# A nanobody against a TlpA family protein disulfide reductase

The surface this nanobody covers is a largely hydrophobic stretch of β-strand, bordered by helices and by loops that carry charged and polar side chains. It belongs to a TlpA family protein disulfide reductase from Sphingobacteriaceae. All structures here are computed, and each verdict of stronger, weaker or unchanged binding likewise comes from calculation, not measurement.

Target: MRGQVVLIDFWGSWCGPCKVSMPHLKGLYSKYKENGFEIVGIAQEHGKTLEVSKNSWNNAIGELGLEWINVLNNDGKEQFDIVKAYHVRGFPTKILLDEEGKVLLRVTASATNDIDRALQDIYGF

Starting nanobody: QVQLVESGGGLVQAGGSLRLSCAVSGRTSDIVLAGWFRQAPGKEREFVATIYWKAGLALYADSVKGRFTISRDTAKNMVFLQMNSLKIEDTALYYCAVIESRIISSIAKPGEYDYWGQGTQVTVSS

In silico complex, binder last:
Amino acid sequence: MRGQVVLIDFWGSWCGPCKVSMPHLKGLYSKYKENGFEIVGIAQEHGKTLEVSKNSWNNAIGELGLEWINVLNNDGKEQFDIVKAYHVRGFPTKILLDEEGKVLLRVTASATNDIDRALQDIYGF
Amino acid sequence: QVQLVESGGGLVQAGGSLRLSCAVSGRTSDIVLAGWFRQAPGKEREFVATIYWKAGLALYADSVKGRFTISRDTAKNMVFLQMNSLKIEDTALYYCAVIESRIISSIAKPGEYDYWGQGTQVTVSS
């Protein structure tokens, strides 16, 4: 089974560069999702309360038209913090994983040709 | 209407291993995450591990990372938890649970999970 590949997208509604990259990610998702490509959005929000953060996050998902899995990292961090677990130090960060969970590529800037090239190499188009 | 049935629990000495299984039946086409929680006497249900159903990406609570491995078989609709290097503190009722929503406010909160099994007991003795 070819291409059970996951792109983890670390973002937040406050992060301009993260949101600028979303149209490109939507294109990649549309192109490869039927071949097993998945995007998982991990959001860290900065609202004064958890409720404000949830609202900002939900509104941004809707406004950007994000159709992939989205997870909020703000709640329950003392038991599990996804941002910490992946050693993410800044946003945007995108991590491409193979089907075994091995890191293929880590990008700490806006969406780049490196991700496009990696997916082309994996899927052949 | 998803049904979950856990099995594989039992009594084991500290340092030993157990493998839990969770059979998922009913309408399984919308499963996004499958996970394991546990509840010790007098404590709240706590997150153990979760796995993305389609992609197979696994996430673990810090307390079990490196000792437990979650996996799934989408063809057989099964979820597994391999528990190695068991400690007395791992003694609990272990629950399998699934999420059907793609918008998840926390993977570690029981309230985010839509369907639950009845649990299987794991008892670790010295």

Numbering is sequential along each chain and follows no antibody scheme. In the starting model, the binder's CDR3 runs along the target's N70–L72 strand, pairing backbone to backbone and reaching the helical residues W57 and I61. CDR2 covers the target's V40, I69, F80 and L97, while V32 of CDR1 meets I69 and the framework's F47 meets F80.

Each mutant carries one replacement in the binder and is compared with the baseline, the best design up to that point.

## 1. I104V

The binder's I104, in CDR3, hydrogen-bonds through its backbone to the target's N70 and L72 and rests its side chain on V71. With valine here, predicted binding is about the same, and the baseline stays.

V104 keeps the strand pairing and the V71 contact. Both side chains are β-branched and suit an extended backbone, which probably makes the lost carbon dispensable.

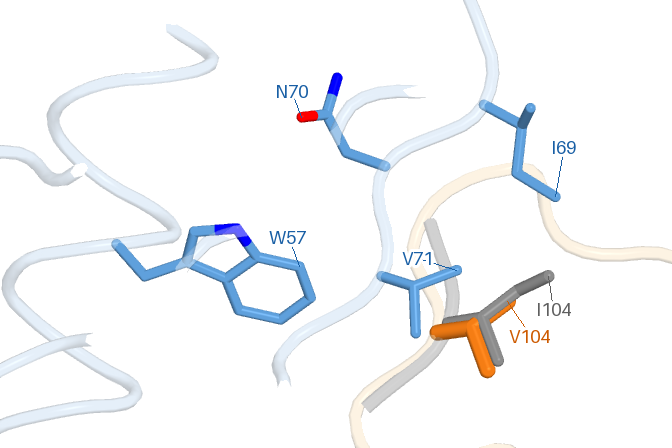
I104V beside the target's W57, I69, N70 and V71, with the old side chain gray, the new one orange and target residues blue. Dashes in these pictures mark polar contacts in a single prediction; some don't hold up in repeat predictions, and the text doesn't count them.

## 2. S105L

The next CDR3 residue, S105, only grazes the target's K54, W57, L72 and D75. The leucine mutant is predicted to bind much worse and is set aside.

L105 does lean on the target's K54 and W57, so added contact is no guarantee of improvement. A bulky side chain may crowd the spot where CDR3 passes their helix.

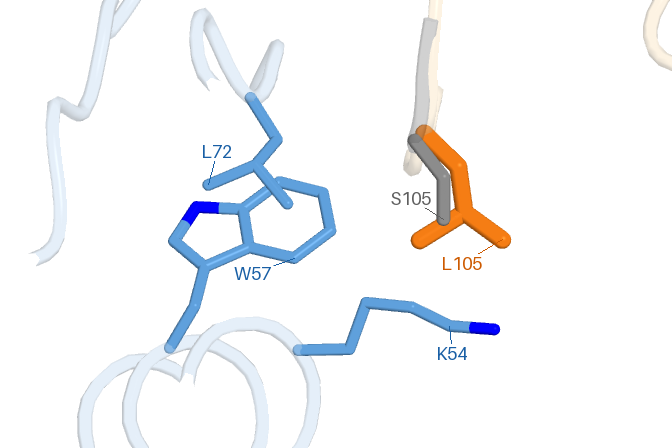
S105L with the target's K54, W57 and L72.

## 3. I104Y

Tyrosine replaces the binder's I104, which covers the target's V71 and pairs with N70 and L72. Predicted binding is much weaker, so isoleucine remains.

Y104 touches the target's I69 and V71 and still bonds to N70, but the backbone bond with L72 passes to the binder's S105. This suggests that the ring, unlike the compact valine, fits only by distorting the strand pairing.

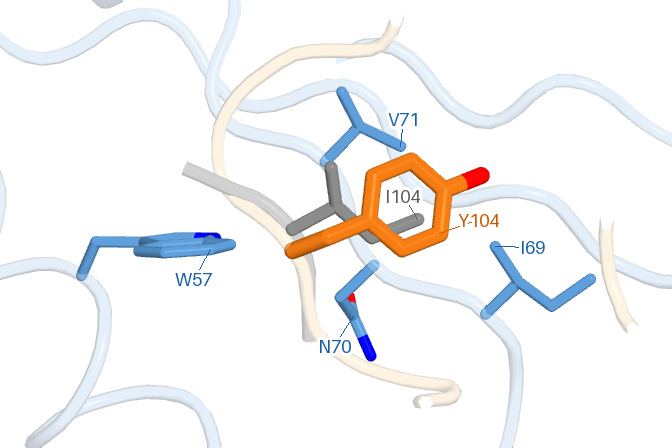
I104Y with the target's W57, I69, N70 and V71.

## 4. R102Q

R102 of CDR3 lies against the target's I69 and makes a backbone hydrogen bond with N70. Glutamine leaves predicted binding essentially unchanged and is not carried forward.

Q102 retains the backbone bond and gives up I69, which the binder's I104 now touches. The positive charge seems to matter little.

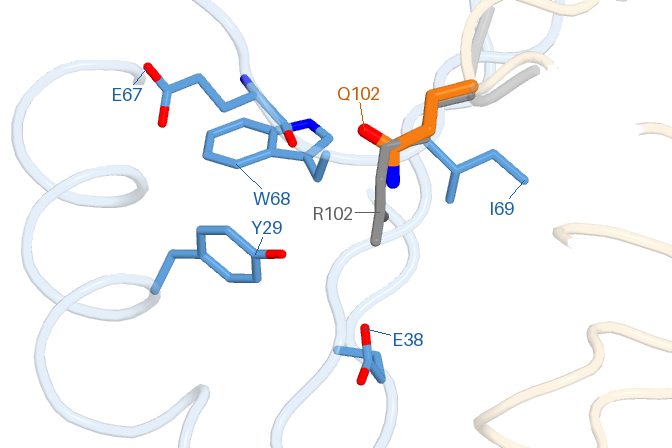
R102Q with the target's Y29, E38, E67, W68 and I69.

## 5. K54F

The binder's own K54, in CDR2, makes only glancing contact with the target's Q4, K33 and E38. With phenylalanine, the design is predicted to bind worse, and the lysine stays.

F54 finds a hydrophobic partner in the target's V6. The surroundings are otherwise largely polar, however, and a flexible positive side chain probably suits the neighborhood of E38 better than a nonpolar ring does.

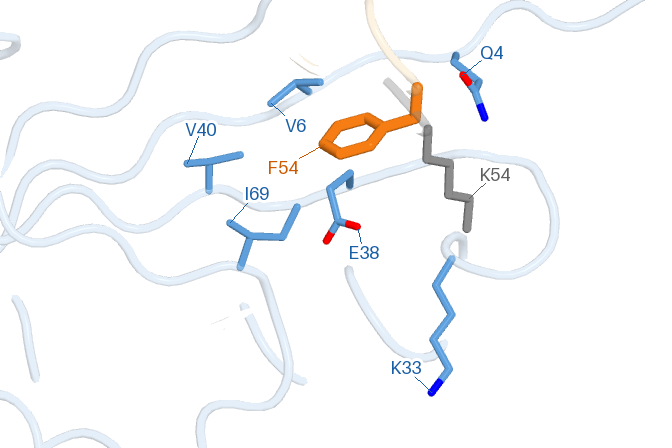
The binder's K54F with the target's Q4, V6, K33, E38, V40 and I69.

## 6. S105I

Isoleucine takes the place of the binder's S105, which sits loosely among the target's K54, W57, L72 and D75. Much weaker binding is predicted, and the baseline is unchanged.

Like leucine, I105 presses against the target's K54 and W57. Since differently branched side chains fare alike, size or the loss of the polar hydroxyl is a likelier cause than shape.

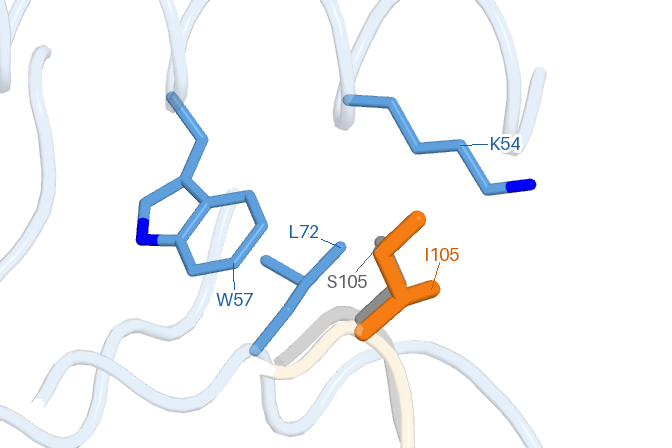
S105I with the target's K54, W57 and L72.

## 7. K109L

K109, further along CDR3, forms a salt bridge with the target's D75. The leucine mutant is predicted to bind better and becomes the baseline.

L109 lies against the target's D75 and G76, and the binder's I107 now also reaches I82. An exposed salt bridge often contributes little, because both charges are already well solvated. Leucine probably offers a closer fit to this loop, where the glycine leaves the backbone accessible.

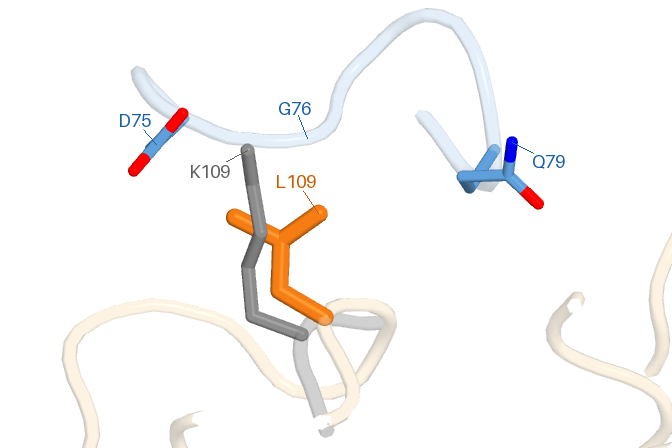
K109L with the target's D75, G76 and Q79.

## 8. K54R

In the K109L baseline, the binder's K54 just brushes the target's E38. Arginine makes no appreciable difference to predicted binding and is not adopted.

R54 forms a salt bridge with E38, apparently too exposed to add much. Together with the phenylalanine result, this suggests that the position prefers a polar or positive residue without depending on a particular ion pair.

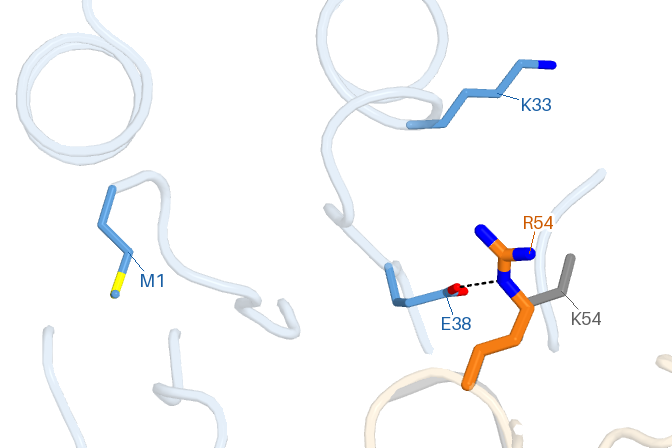
The binder's K54R with the target's M1, K33 and E38.

## 9. L57Y

L57 of CDR2 rests on the target's L97, a strand residue. With tyrosine in its place, predicted binding is far weaker, so leucine is retained.

Y57 keeps L97, extends to the target's G101 and Y86, and hydrogen-bonds to Y86. These contacts look favorable and do not explain the result. The longer, rigid side chain may be hard to accommodate as CDR2 settles onto the sheet.

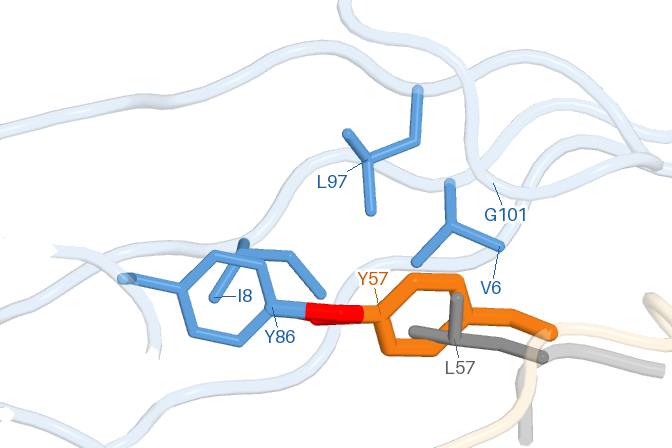
L57Y with the target's V6, I8, Y86, L97 and G101.

## 10. L109Y

The binder's L109, which covers the target's D75 and G76, is changed to tyrosine. This mutant is predicted to bind much worse, and L109 stays.

Y109 finds no lasting hold on the target, and the neighboring binder residue A108 loses its contact with Q79. The ring appears unable to sit where leucine does, so hydrophobic character alone is probably not enough.

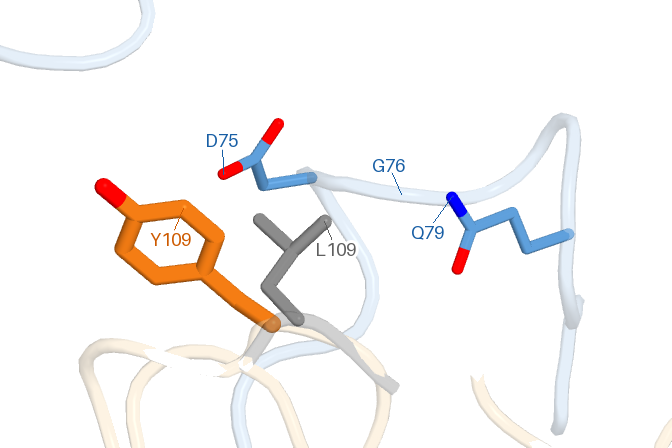
L109Y with the target's D75, G76 and Q79.

## 11. A108T

A108 of CDR3 sets its methyl group against the target's Q79. Threonine gives much weaker predicted binding and is dropped.

T108 keeps that contact and adds a hydrogen bond to Q79. However, the binder's L109 loses the target's G76, and its L59 loses Y86. The branched side chain may shift the binder enough to cost more than the new bond returns.

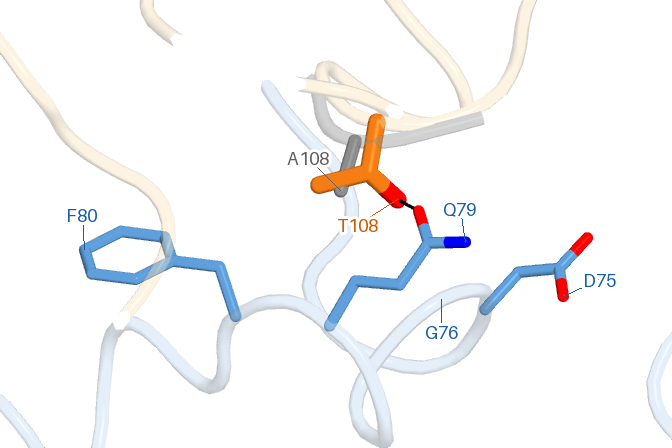
A108T with the target's D75, G76, Q79 and F80.

## 12. S105I

This replacement is now made in the K109L baseline, where the binder's S105 still only skims the target's K54, W57, L72 and D75. The mutant is predicted to bind far worse, and serine is kept.

I105 again meets the target's K54 and W57, and this time the binder's I103 loses I61. That fits the idea that bulk at 105 pushes CDR3 away from the helix.

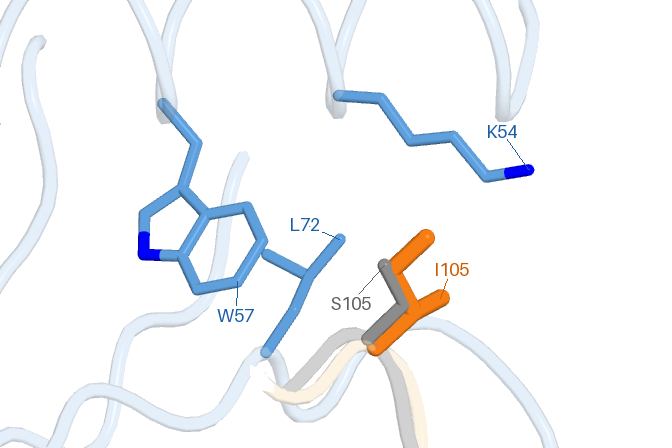
S105I in the K109L baseline, with the target's K54, W57 and L72.

## 13. L59W

L59 of CDR2 touches the target's aromatic F80 and Y86. With tryptophan, predicted binding is stronger, and K109L/L59W becomes the baseline.

W59 keeps those partners, reaches the target's V40 and hydrogen-bonds to Y86. The broad indole probably fills this hydrophobic patch more completely while offering a polar NH at its edge. Elsewhere, the binder's Y52 gains a hydrogen bond to E38, and I104 takes over contact with I69 from R102.

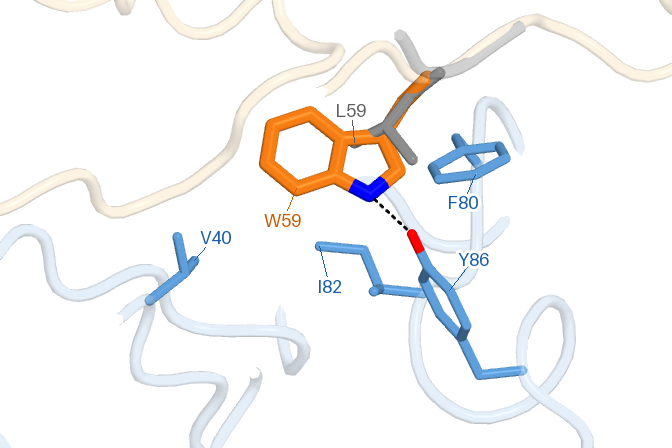
L59W with the target's V40, F80, I82 and Y86.

## 14. R102I

The binder's R102 now hydrogen-bonds to the backbone of the target's L66 and W68, lies along E67 and still pairs with N70. Predicted binding holds level with isoleucine, so the baseline stands.

I102 trades the loop contacts for one with the target's I69 and preserves the N70 bond. Arginine, glutamine and isoleucine all make that backbone bond, which may explain why such different side chains are tolerated.

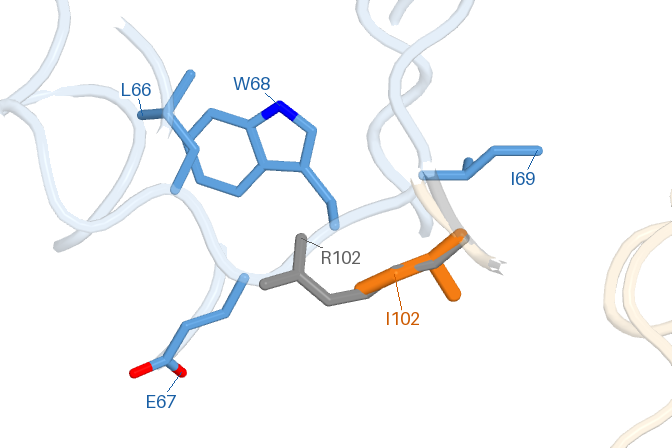
R102I with the target's L66, E67, W68 and I69.

## 15. I104P

Proline replaces the binder's I104, which now covers the target's I69 and V71 while pairing with N70 and L72. The design is predicted to bind much worse and goes no further.

P104 loses the pairing and keeps only faint contact with the target's W57, N70 and V71. Proline has no backbone NH to donate and fits poorly within a strand. As with tyrosine, the binder's S105 picks up the bond to L72, apparently without making up for the disruption.

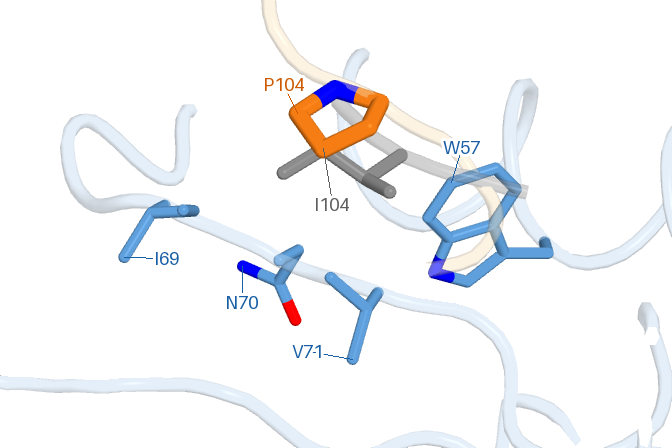
I104P with the target's W57, I69, N70 and V71.

## 16. G56W

G56 in CDR2 has no consistent partner on the target. Tryptophan leaves predicted binding about where it was and is not taken up.

W56 lies against the target's E100 and hydrogen-bonds to its backbone. Meanwhile the binder's K54 loses the salt bridge it makes with E38 in this baseline, A55 leaves E38, and L57 moves from I8 to V40. The gains and losses plausibly cancel.

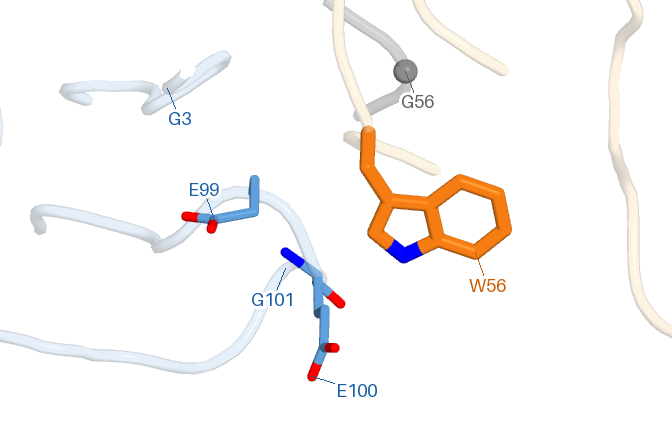
G56W with the target's G3, E99, E100 and G101.

## 17. L109I

The binder's L109, against the target's D75 and G76, is exchanged for its isomer. Predicted binding is comparable, and leucine remains.

I109 touches the same residues. Set beside lysine and tyrosine, this suggests that the site favors a medium-sized aliphatic side chain, whatever its branching.

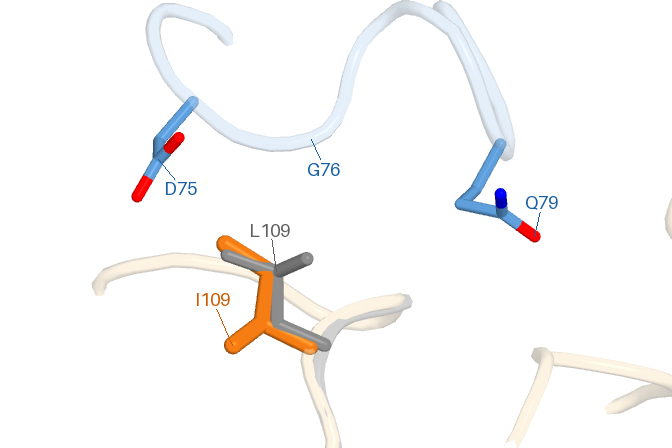
L109I with the target's D75, G76 and Q79.

## 18. Y52L

Y52 of CDR2 hydrogen-bonds to the target's E38 and lies against E38, V40 and I69. The leucine mutant is predicted to bind about equally well, leaving the baseline in place.

L52 keeps the target's V40 and adds V6, while the binder's R102 returns to I69. Both position 52 and the binder's K54 lose E38. Hydrophobic contact with the sheet seems able to substitute for these polar interactions.

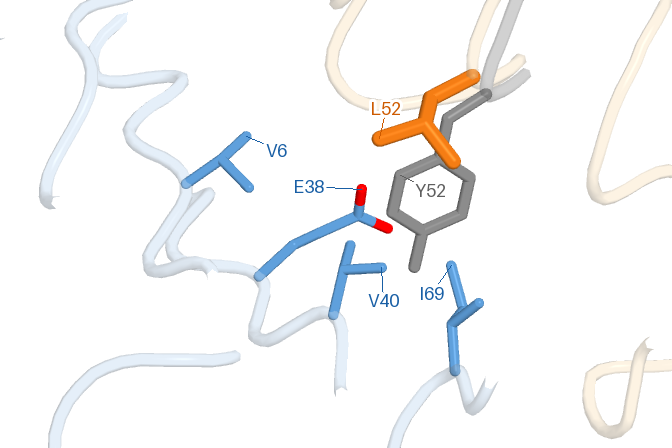
Y52L with the target's V6, E38, V40 and I69.

## The resulting design

The best design overall is K109L/L59W. It is predicted to bind far better than the starting nanobody, and its interface is modelled with confidence.

Final nanobody: QVQLVESGGGLVQAGGSLRLSCAVSGRTSDIVLAGWFRQAPGKEREFVATIYWKAGLAWYADSVKGRFTISRDTAKNMVFLQMNSLKIEDTALYYCAVIESRIISSIALPGEYDYWGQGTQVTVSS

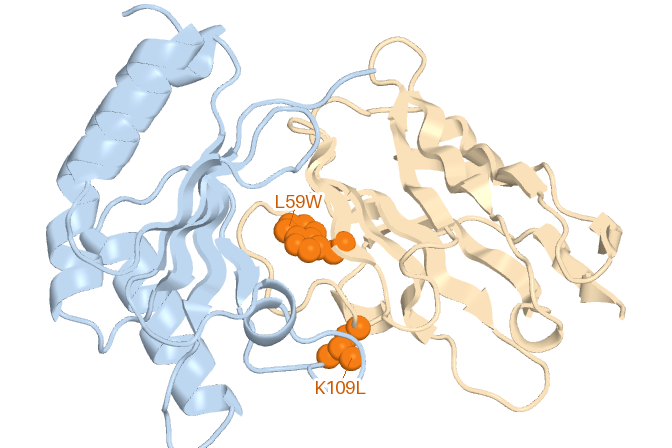
The whole final complex, with the target pale blue, the binder pale orange and the side chains that differ from the start as orange spheres.

## What this target wants from a binder

The predictions favor a CDR3 that pairs with the target's N70–L72 strand through the backbone of binder positions 102 and 104. Position 104 suits isoleucine or valine over V71, whereas 102 accepts varied side chains. The binder's I103, against W57 and I61, and I107, against V71, F80 and I82, supply hydrophobic contact, though neither is tested by replacement.

The computed gains come from fitting nonpolar side chains to the surface: tryptophan at binder position 59 over the target's V40, F80 and Y86, and leucine at 109 over D75 and G76, where isoleucine does as well. The models also favor keeping serine at 105, alanine at 108, leucine at 57 and lysine or arginine at 54. Position 52 takes tyrosine or leucine, and 56 tolerates tryptophan without benefit.

The replacements to avoid, on these predictions, are proline or tyrosine at 104, bulky aliphatic residues at 105, threonine at 108, tyrosine at 57 or 109, and phenylalanine at 54. An extra hydrogen bond or salt bridge is not by itself a sign of stronger predicted binding, especially when neighboring residues lose contact to make room for it.